Minibinder substitutions against a DUF2642 domain-containing protein

The target is a DUF2642 domain-containing protein from Bacillales, or possibly one domain of it. Its site is a largely hydrophobic strand with backbone groups free for pairing, together with a neighbouring helix and loops.

Target sequence: MTPQLITLVDPYVYEALQSLDEKDVVIETARGTVRGKVKKVKPDHVVVEEKGKDFYVRICQIIWIMPD

Starting binder, 93 residues: GRVRVRPNPGGTSAEFELEDPDKGKQKMWFNYKSIAEEYAEKYSDKEIDKAVDEMIEKMPPKAKKFFKNKEARRKLKKLIRNAVKEYRKRLAQ

Predicted starting complex, target first:
Amino acid sequence: MTPQLITLVDPYVYEALQSLDEKDVVIETARGTVRGKVKKVKPDHVVVEEKGKDFYVRICQIIWIMPD
Amino acid sequence: GRVRVRPNPGGTSAEFELEDPDKGKQKMWFNYKSIAEEYAEKYSDKEIDKAVDEMIEKMPPKAKKFFKNKEARRKLKKLIRNAVKEYRKRLAQ
């Protein structure tokens, strides 16, 4: 049996992003600020859409989130 | 307005909520563990409050306006100071 690495997800950030599904957000990350609509929320990342483009943001790299 | 901060039991993030009678509830979520790890490497304990102020000043206008509330700003500083202290304790073990 091959062991799997499990990335621990902050359940409060994950739940916050789920509550913002289809809503506009501002997310500060280690790489910069991302703005757009929450399109998809996974345990380890969120997809934010702005002007038809998808931005993939790792939850572990999120510094803060605010509704826009 | 009233400020409520709900840190998660795991000590990684917190929800900030401002209750404004005229504007309703405004929320912001912080991953203060990642901030604490960075600050523990870069700053002394006495420099933490200034570092938080500098982070807020770089925020977009809506987020910066959230922290015009002095209680919200004070609670963020306290949260990050405590998280830096806890991070340093774990490294010493």
């Amino acid at each position: 049996m091959t062991p799997q690495l499990i990335t621990l997800v902050d359940p409060y950030v994950y739940e916050a992003l789920q509550s913002l599904d289809e809503k506009d957000v501002v997310i500060e990350t280690a790489r910069g600020t991302v703005r757009g609509k929450v399109k998809k929320v996974k345990p380890d990342h969120v997809v934010v859409e702005e002007k038809g483009k998808d931005f993939y943001v790792r939850i572990c790299q999120i510094i803060w989130i605010m509704p826009d | 307005g009233r400020v409520r901060v709900r840190p998660n039991p795991g000590g990684t993030s917190a929800e900030f909520e401002l209750e404004d009678p005229d504007k309703g509830k405004q929320k912001m979520w912080f991953n203060y563990k990642s901030i604490a790890e960075e600050y523990a490497e870069k700053y002394s304990d006495k420099e933490i409050d200034k570092a938080v102020d500098e982070m807020i000043e770089k925020m977009p206008p809506k987020a910066k306006k959230f922290f015009k509330n002095k209680e919200a700003r004070r609670k963020l500083k306290k949260l990050i100071r405590n998280a830096v202290k806890e991070y340093r304790k774990r490294l010493a073990q």

In the starting design, the binder's third strand pairs with the target's backbone at Ile63 and Ile65. Several binder side chains gather around target Trp64 and Met66, and a binder loop reaches target Asp10 and Tyr12. All structures and binding effects described here are computed predictions, and none has been measured. Each mutant is made from and compared with the template, meaning the best design so far.

1. The first mutant has tyrosine in place of both Lys27 and Met28, and glutamate in place of Pro60. Lys27 grazes target Met66 and Pro67, Met28 lies against target Trp64 and Met66, and Pro60 rests on that same tryptophan. Predicted binding is much weaker, and no reliable complex emerges. A bulky ring and a charge may disrupt the nonpolar packing around Trp64, though the three effects cannot be separated.

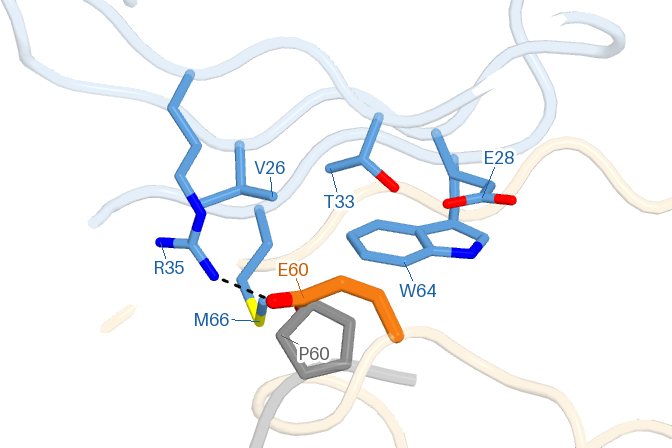
Glutamate in place of Pro60 near target Trp64 and Met66, with the old side chain gray, the new one orange and target residues blue. Here and below, any dashes link polar atoms that lie close in one sampled model; the text follows the consensus of the predictions, so the two can differ.

2. Glutamate goes in place of Thr12, histidine in place of Ser13 and glutamate in place of Met28. Thr12 and Ser13 hydrogen-bond to target Asp10, while Met28 covers target Trp64 and Met66. This mutant is predicted to bind far worse, and its placement is uncertain. One new carboxylate would sit near an aspartate and the other on a hydrophobic patch, both plausibly unfavorable.

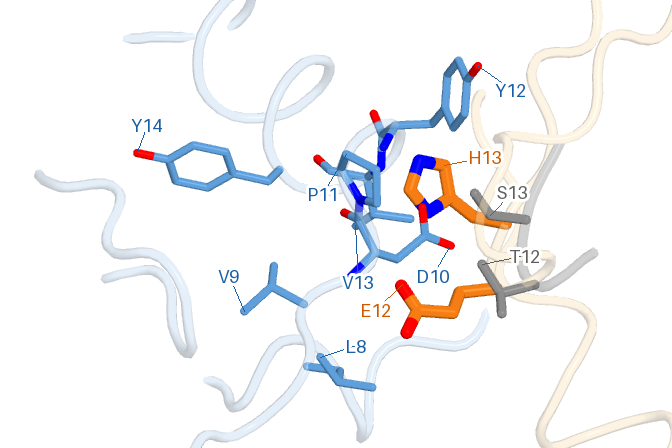
Histidine in place of Ser13 and glutamate in place of Thr12, with target Asp10, Tyr12 and Val13.

3. The only substitution is proline in place of Lys27, a third-strand residue that brushes target Met66 and Pro67. Computed binding goes up, and this mutant becomes the template. Pro27 settles against target Pro67. Binder Asn31 gains contact with target Val13 and a hydrogen bond to the backbone of target Ile59, and binder Ser34 bonds to the backbone of target Cys60, while some packing elsewhere is lost. Proline's compact, rigid ring may help seat the strand.

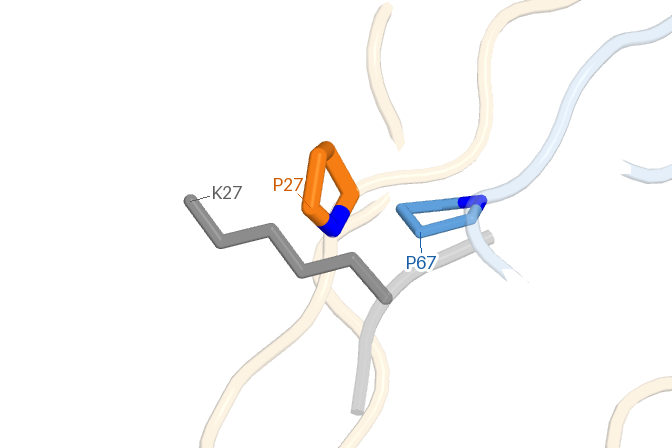
Proline in place of Lys27, beside target Pro67.

4. This mutant carries valine in place of Gln26, aspartate in place of Ile35 and tryptophan in place of Met55. Gln26 skims target Pro67, Ile35 in the first helix meets target Ile63, and Met55 in the second meets target Trp64. The result is far inferior by the score. Asp35 contacts target Cys60, with a backbone hydrogen bond, and Trp55 spreads over target Glu28, Ile63 and Trp64, but binder Pro60 leaves Trp64. The new contacts may not make up for putting a charge where isoleucine packed.

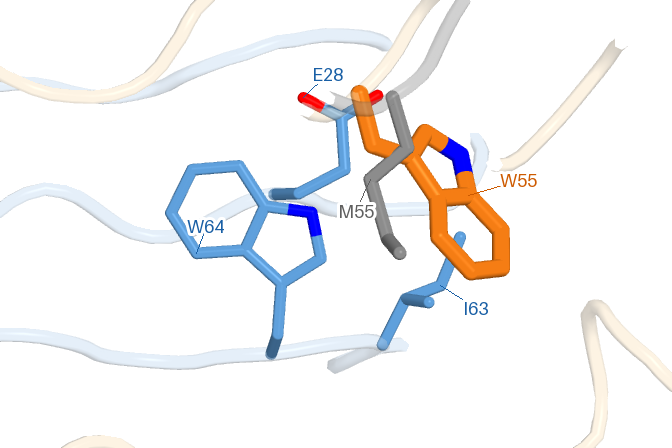
Tryptophan in place of Met55, with target Glu28, Ile63 and Trp64.

5. Tyrosine is put in place of Pro9, phenylalanine in place of Lys23 and valine in place of Met55. In the template, loop residue Pro9 leans on target Tyr12, Lys23 hydrogen-bonds to the backbone of target Asp68, and Met55 touches target Trp64. Together they are predicted to impair binding. None of the new residues holds a steady contact, and the hydrogen bonds gained in mutant 3 disappear. Those losses probably outweigh some added packing along the strand.

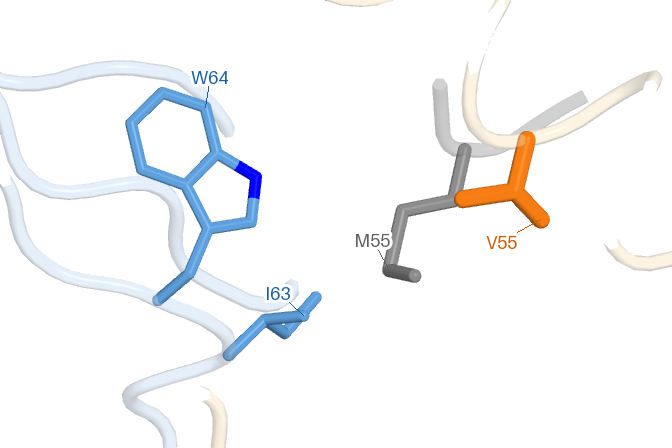
Valine in place of Met55, with target Ile63 and Trp64.

6. Here isoleucine stands in place of Asn8, arginine in place of Pro9 and tyrosine in place of Phe30. The two loop residues contact target Tyr12, and Phe30, on the third strand, contacts target Trp64. Computed binding goes down sharply, leaving no dependable pose. An altered loop or a hydroxyl in nonpolar surroundings could be responsible.

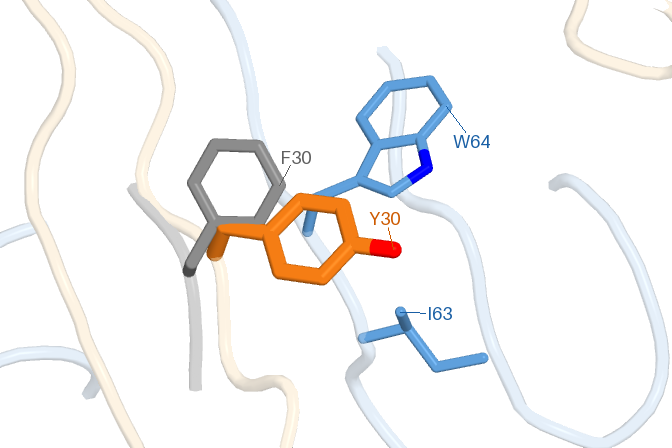
Tyrosine in place of Phe30, near target Ile63 and Trp64.

7. The substitutions are glutamate in place of Pro9, glycine in place of Ser13 and leucine in place of Phe30. Pro9 sits on target Tyr12, Ser13 lightly touches target Tyr12 and Val13, and Phe30 adjoins target Trp64. Predicted binding is far weaker, and the binder cannot be placed with confidence. The first two changes may loosen the loop and second strand, while leucine gives up an aromatic contact.

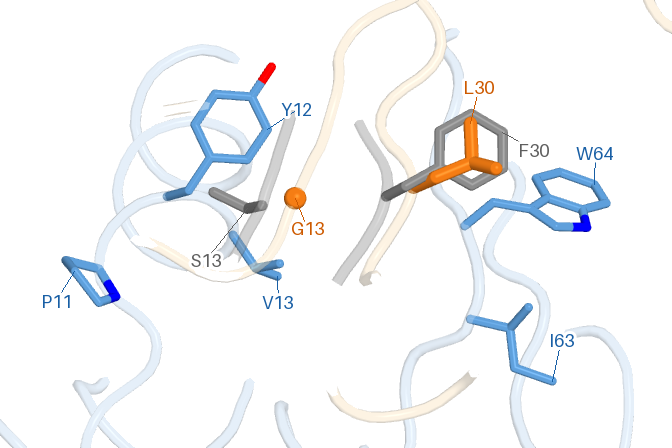
Glycine in place of Ser13 and leucine in place of Phe30, with target Tyr12, Val13 and Trp64.

8. Proline in place of Asn31 is tested alone. Asn31 pairs with the backbone of target Ile63, hydrogen-bonds to the backbones of target Ile59 and Ile62, and touches target Val13. The mutant is predicted to bind much worse, with no trustworthy pose. Proline has neither a backbone NH nor a side-chain amide, so it most likely breaks this network.

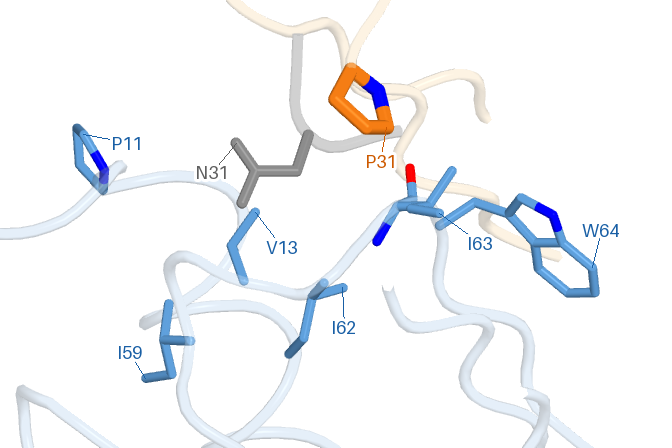
Proline in place of Asn31, among target Val13, Ile59, Ile62 and Ile63.

9. Asparagine goes in place of Lys23, phenylalanine in place of Tyr32 and alanine in place of Ser34. Lys23 hydrogen-bonds to the target's backbone at Asp68, Ser34 does so at Cys60 and Ile62, and Tyr32 has no consistent partner. Predicted binding is stronger, so all three enter the template. Asn23 and Phe32 make no lasting target contact, Ala34 only grazes target Cys60, Ile62 and Ile63, and binder Met55 leaves target Trp64. The contacts do not explain the gain, though alanine may stabilize the first helix.

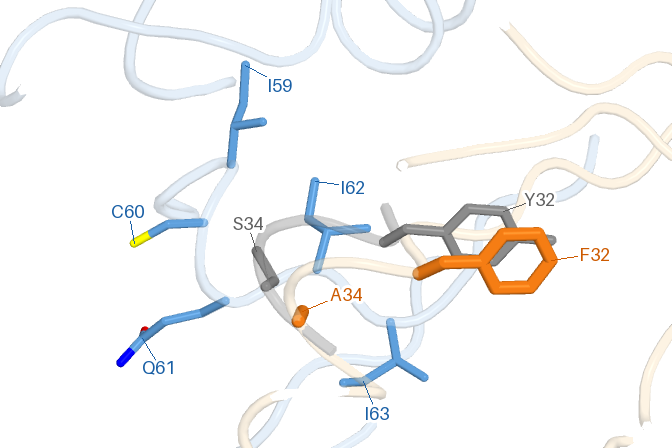
Alanine in place of Ser34 and phenylalanine in place of Tyr32, with target Cys60, Ile62 and Ile63.

10. The third strand receives aspartate in place of Pro27 and arginine in place of Met28. Pro27 rests on target Pro67, and Met28 spans target Trp64 and Met66. The pair is predicted to impair binding severely. The binder shifts, Asp27 only skims target Ile65 and Pro67, and Arg28 keeps Met66 but loses Trp64. Binder Asn31 also loses its bond to target Ile59. Charged side chains seem poorly matched to this nonpolar stretch.

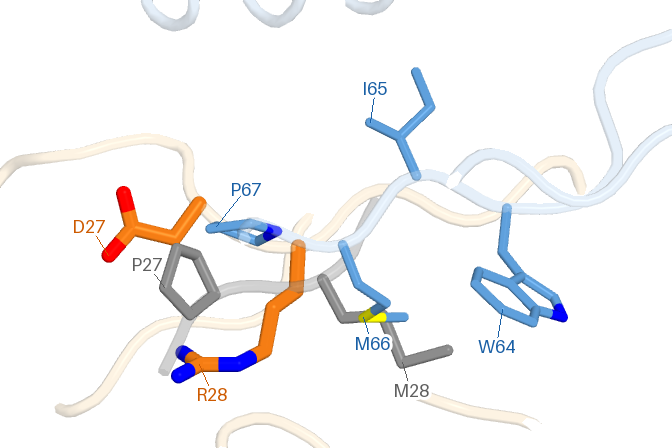
Arginine in place of Met28 and aspartate in place of Pro27, along target Trp64 to Pro67.

11. This mutant has arginine in place of Trp29 and serine in place of Asn69. Trp29 lies against target Ala16, Leu20 and Ile65 and pairs with the Ile65 backbone, whereas loop residue Asn69 has no stable target contact. The mutant is superior by the score and becomes the template. Arg29 retains the backbone pairing and now lies along target Tyr12 and Ala16, although binder Ser13 loses a hydrogen bond to target Asp10. Ser69 gains no steady contact. Arginine's long side chain may suit the tyrosine ring, but neither substitution is tested alone.

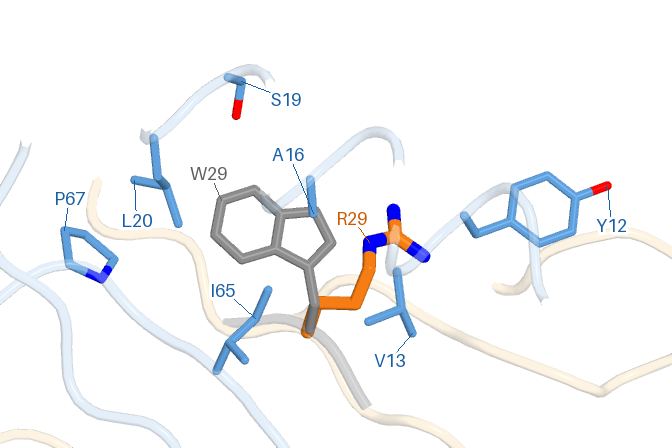
Arginine in place of Trp29, with target Tyr12, Ala16, Leu20 and Ile65.

12. Isoleucine is put in place of Thr12, arginine in place of Pro27 and phenylalanine in place of Met28. Thr12 now just brushes target Asp10 and Tyr12, while Pro27 and Met28 together cover target Trp64, Met66 and Pro67. Computed binding goes down steeply, and no convincing complex is found. The strand may need proline's shape, methionine's flexibility or both.

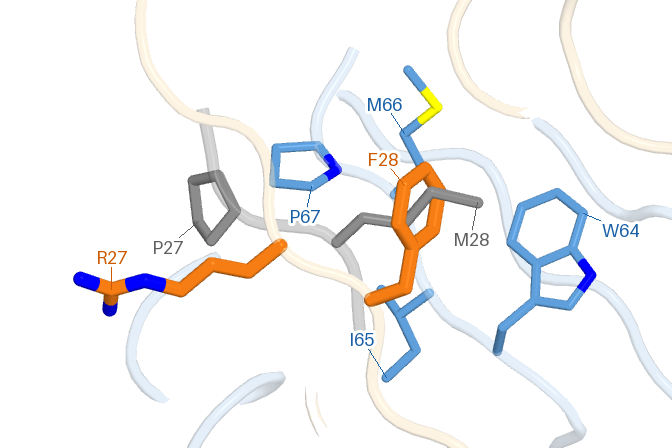
Phenylalanine in place of Met28 and arginine in place of Pro27, with target Trp64, Met66 and Pro67.

13. The changes are glutamine in place of Thr12, alanine in place of Ser13 and phenylalanine in place of Pro27. Thr12 is at the fringe of target Asp10 and Tyr12, Ser13 contacts that tyrosine, and Pro27 meets target Pro67. This mutant is predicted to bind far worse, and its position is unresolved. Hydrophobicity alone may not replace proline, although the other two changes could also contribute.

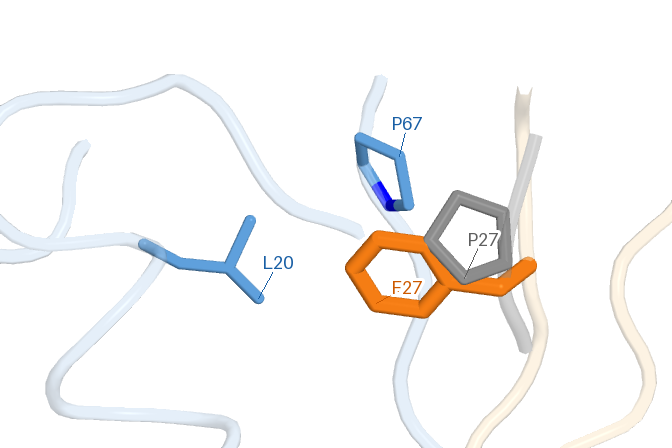
Phenylalanine in place of Pro27, with target Leu20 and Pro67.

14. Glutamate stands in place of Arg29 and tyrosine in place of Phe30. Arg29 contacts target Tyr12 and Ala16 and pairs with target Ile65, and Phe30 abuts target Trp64. Predicted binding is much weaker, without a reliable pose. Glutamate's shorter side chain may cover the target helix poorly, and the added hydroxyl is a suspect shared with mutant 6.

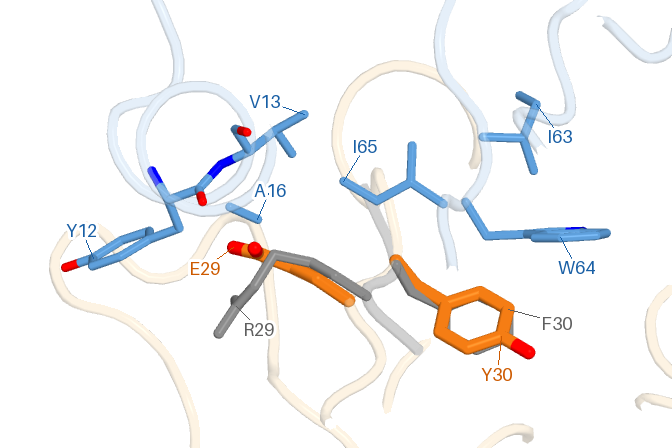
Glutamate in place of Arg29 and tyrosine in place of Phe30, with target Tyr12, Ala16 and Trp64.

15. The single substitution is leucine in place of Met59, a loop residue lying against target Trp64. The mutant is inferior by the score. Leu59 still reaches Trp64, but binder Ser13 loses its packing with target Tyr12. The contacts offer no clear cause, though branched leucine may fit the indole ring less closely than methionine.

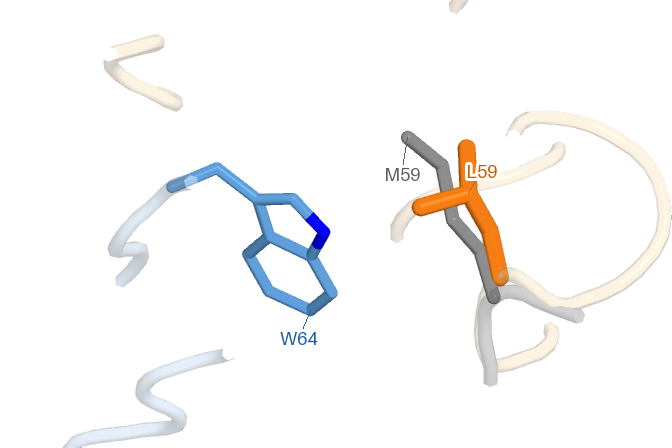
Leucine in place of Met59, beside target Trp64.

16. Phenylalanine goes in place of Pro9, which in this template only grazes target Tyr12. The change is predicted to impair binding greatly, and no pose is assigned with confidence. So light a contact hardly explains the loss. Proline may instead shape the loop, which would fit the poorer predictions for mutants carrying tyrosine, arginine or glutamate here.

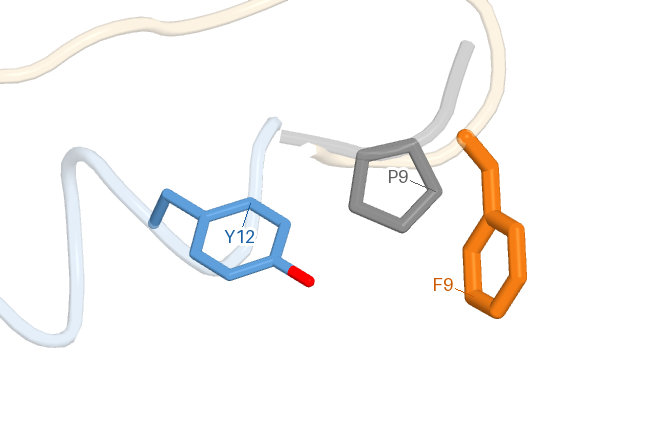
Phenylalanine in place of Pro9, near target Tyr12.

17. This mutant combines glutamine in place of Arg29, tyrosine in place of Phe30 and isoleucine in place of Lys62. Arg29 engages target Tyr12, Ala16 and Ile65, Phe30 meets target Trp64, and Lys62 in the third helix lies on target Met66. Computed binding goes far down, and the arrangement of the complex is uncertain. Every mutant with Tyr30 behaves this way, which suggests that the hydroxyl is unwelcome, though it is never isolated.

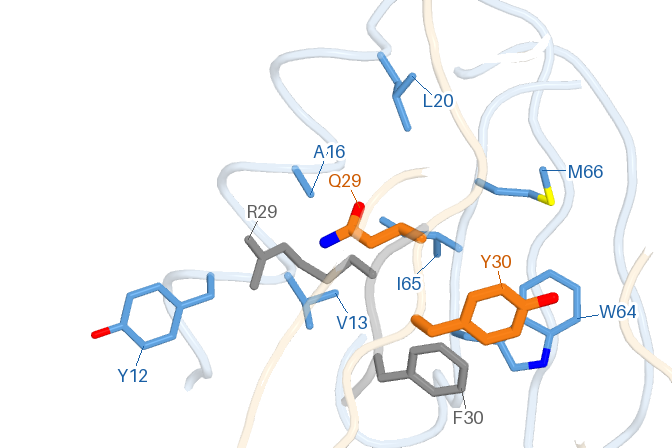
Glutamine in place of Arg29 and tyrosine in place of Phe30, with target Tyr12, Ala16, Trp64 and Ile65.

18. Histidine is put in place of Ser13, isoleucine in place of Arg29 and proline in place of Asn31. Ser13 and Arg29 both touch target Tyr12, and Arg29 and Asn31 pair with the target strand. The mutant is predicted to bind much worse. His13 contacts target Tyr12 and Val13, and Ile29 keeps its backbone pairing while nestling among target Ala16, Leu17, Leu20 and Ile65. Pro31 touches target Val13 and Ile62 but makes none of asparagine's hydrogen bonds. As in mutant 8, their loss is the likely cost.

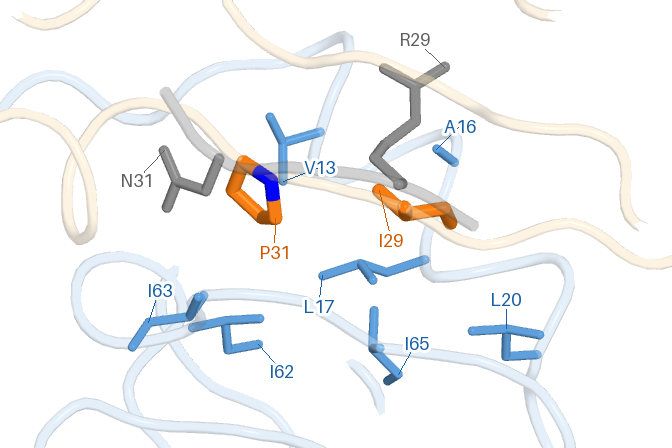
Isoleucine in place of Arg29 and proline in place of Asn31, with target Val13, Ala16, Leu20, Ile62 and Ile65.

The best design is mutant 11, which is predicted to bind far better than the start and has a confidently modelled interface. It carries Pro27 from mutant 3, Asn23, Phe32 and Ala34 from mutant 9, and its own Arg29 and Ser69.

Final binder: GRVRVRPNPGGTSAEFELEDPDNGKQPMRFNFKAIAEEYAEKYSDKEIDKAVDEMIEKMPPKAKKFFKSKEARRKLKKLIRNAVKEYRKRLAQ

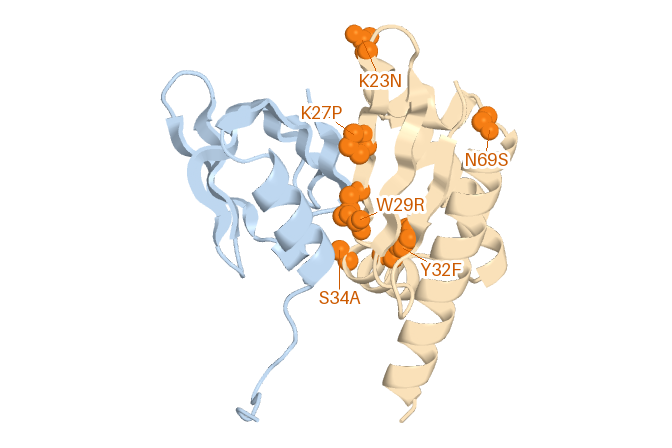
The whole final complex, with the target pale blue, the binder pale orange and side chains that differ from the start as orange spheres.

The predictions favor a binder strand that pairs with target Ile65 and Ile63 through positions 29 and 31. Asparagine suits position 31, where it adds hydrogen bonds to the target's backbone at Ile59 and Ile62. Position 29 takes a large side chain that reaches the target helix, arginine in the best design. Proline at 27, against target Pro67, is the one predicted gain traced to a single substitution.

Around target Trp64 and Met66, the predictions favor nonpolar packing from binder Met28, Phe30, Met59, Pro60, Ala63, Phe66 and the side chain of Lys62, with binder Ile35 covering target Ile63. Binder Asn8 and Ser13 meet target Tyr12, and Pro9 appears worth keeping for the shape of that loop.

The clearest things to avoid are proline at 31, phenylalanine at 9 and, less severely, leucine at 59, each of which weakens predicted binding on its own. Combined mutants also argue, less directly, against charges at 27, 28, 35 or 60, aromatic rings at 27 or 28, and tyrosine at 30.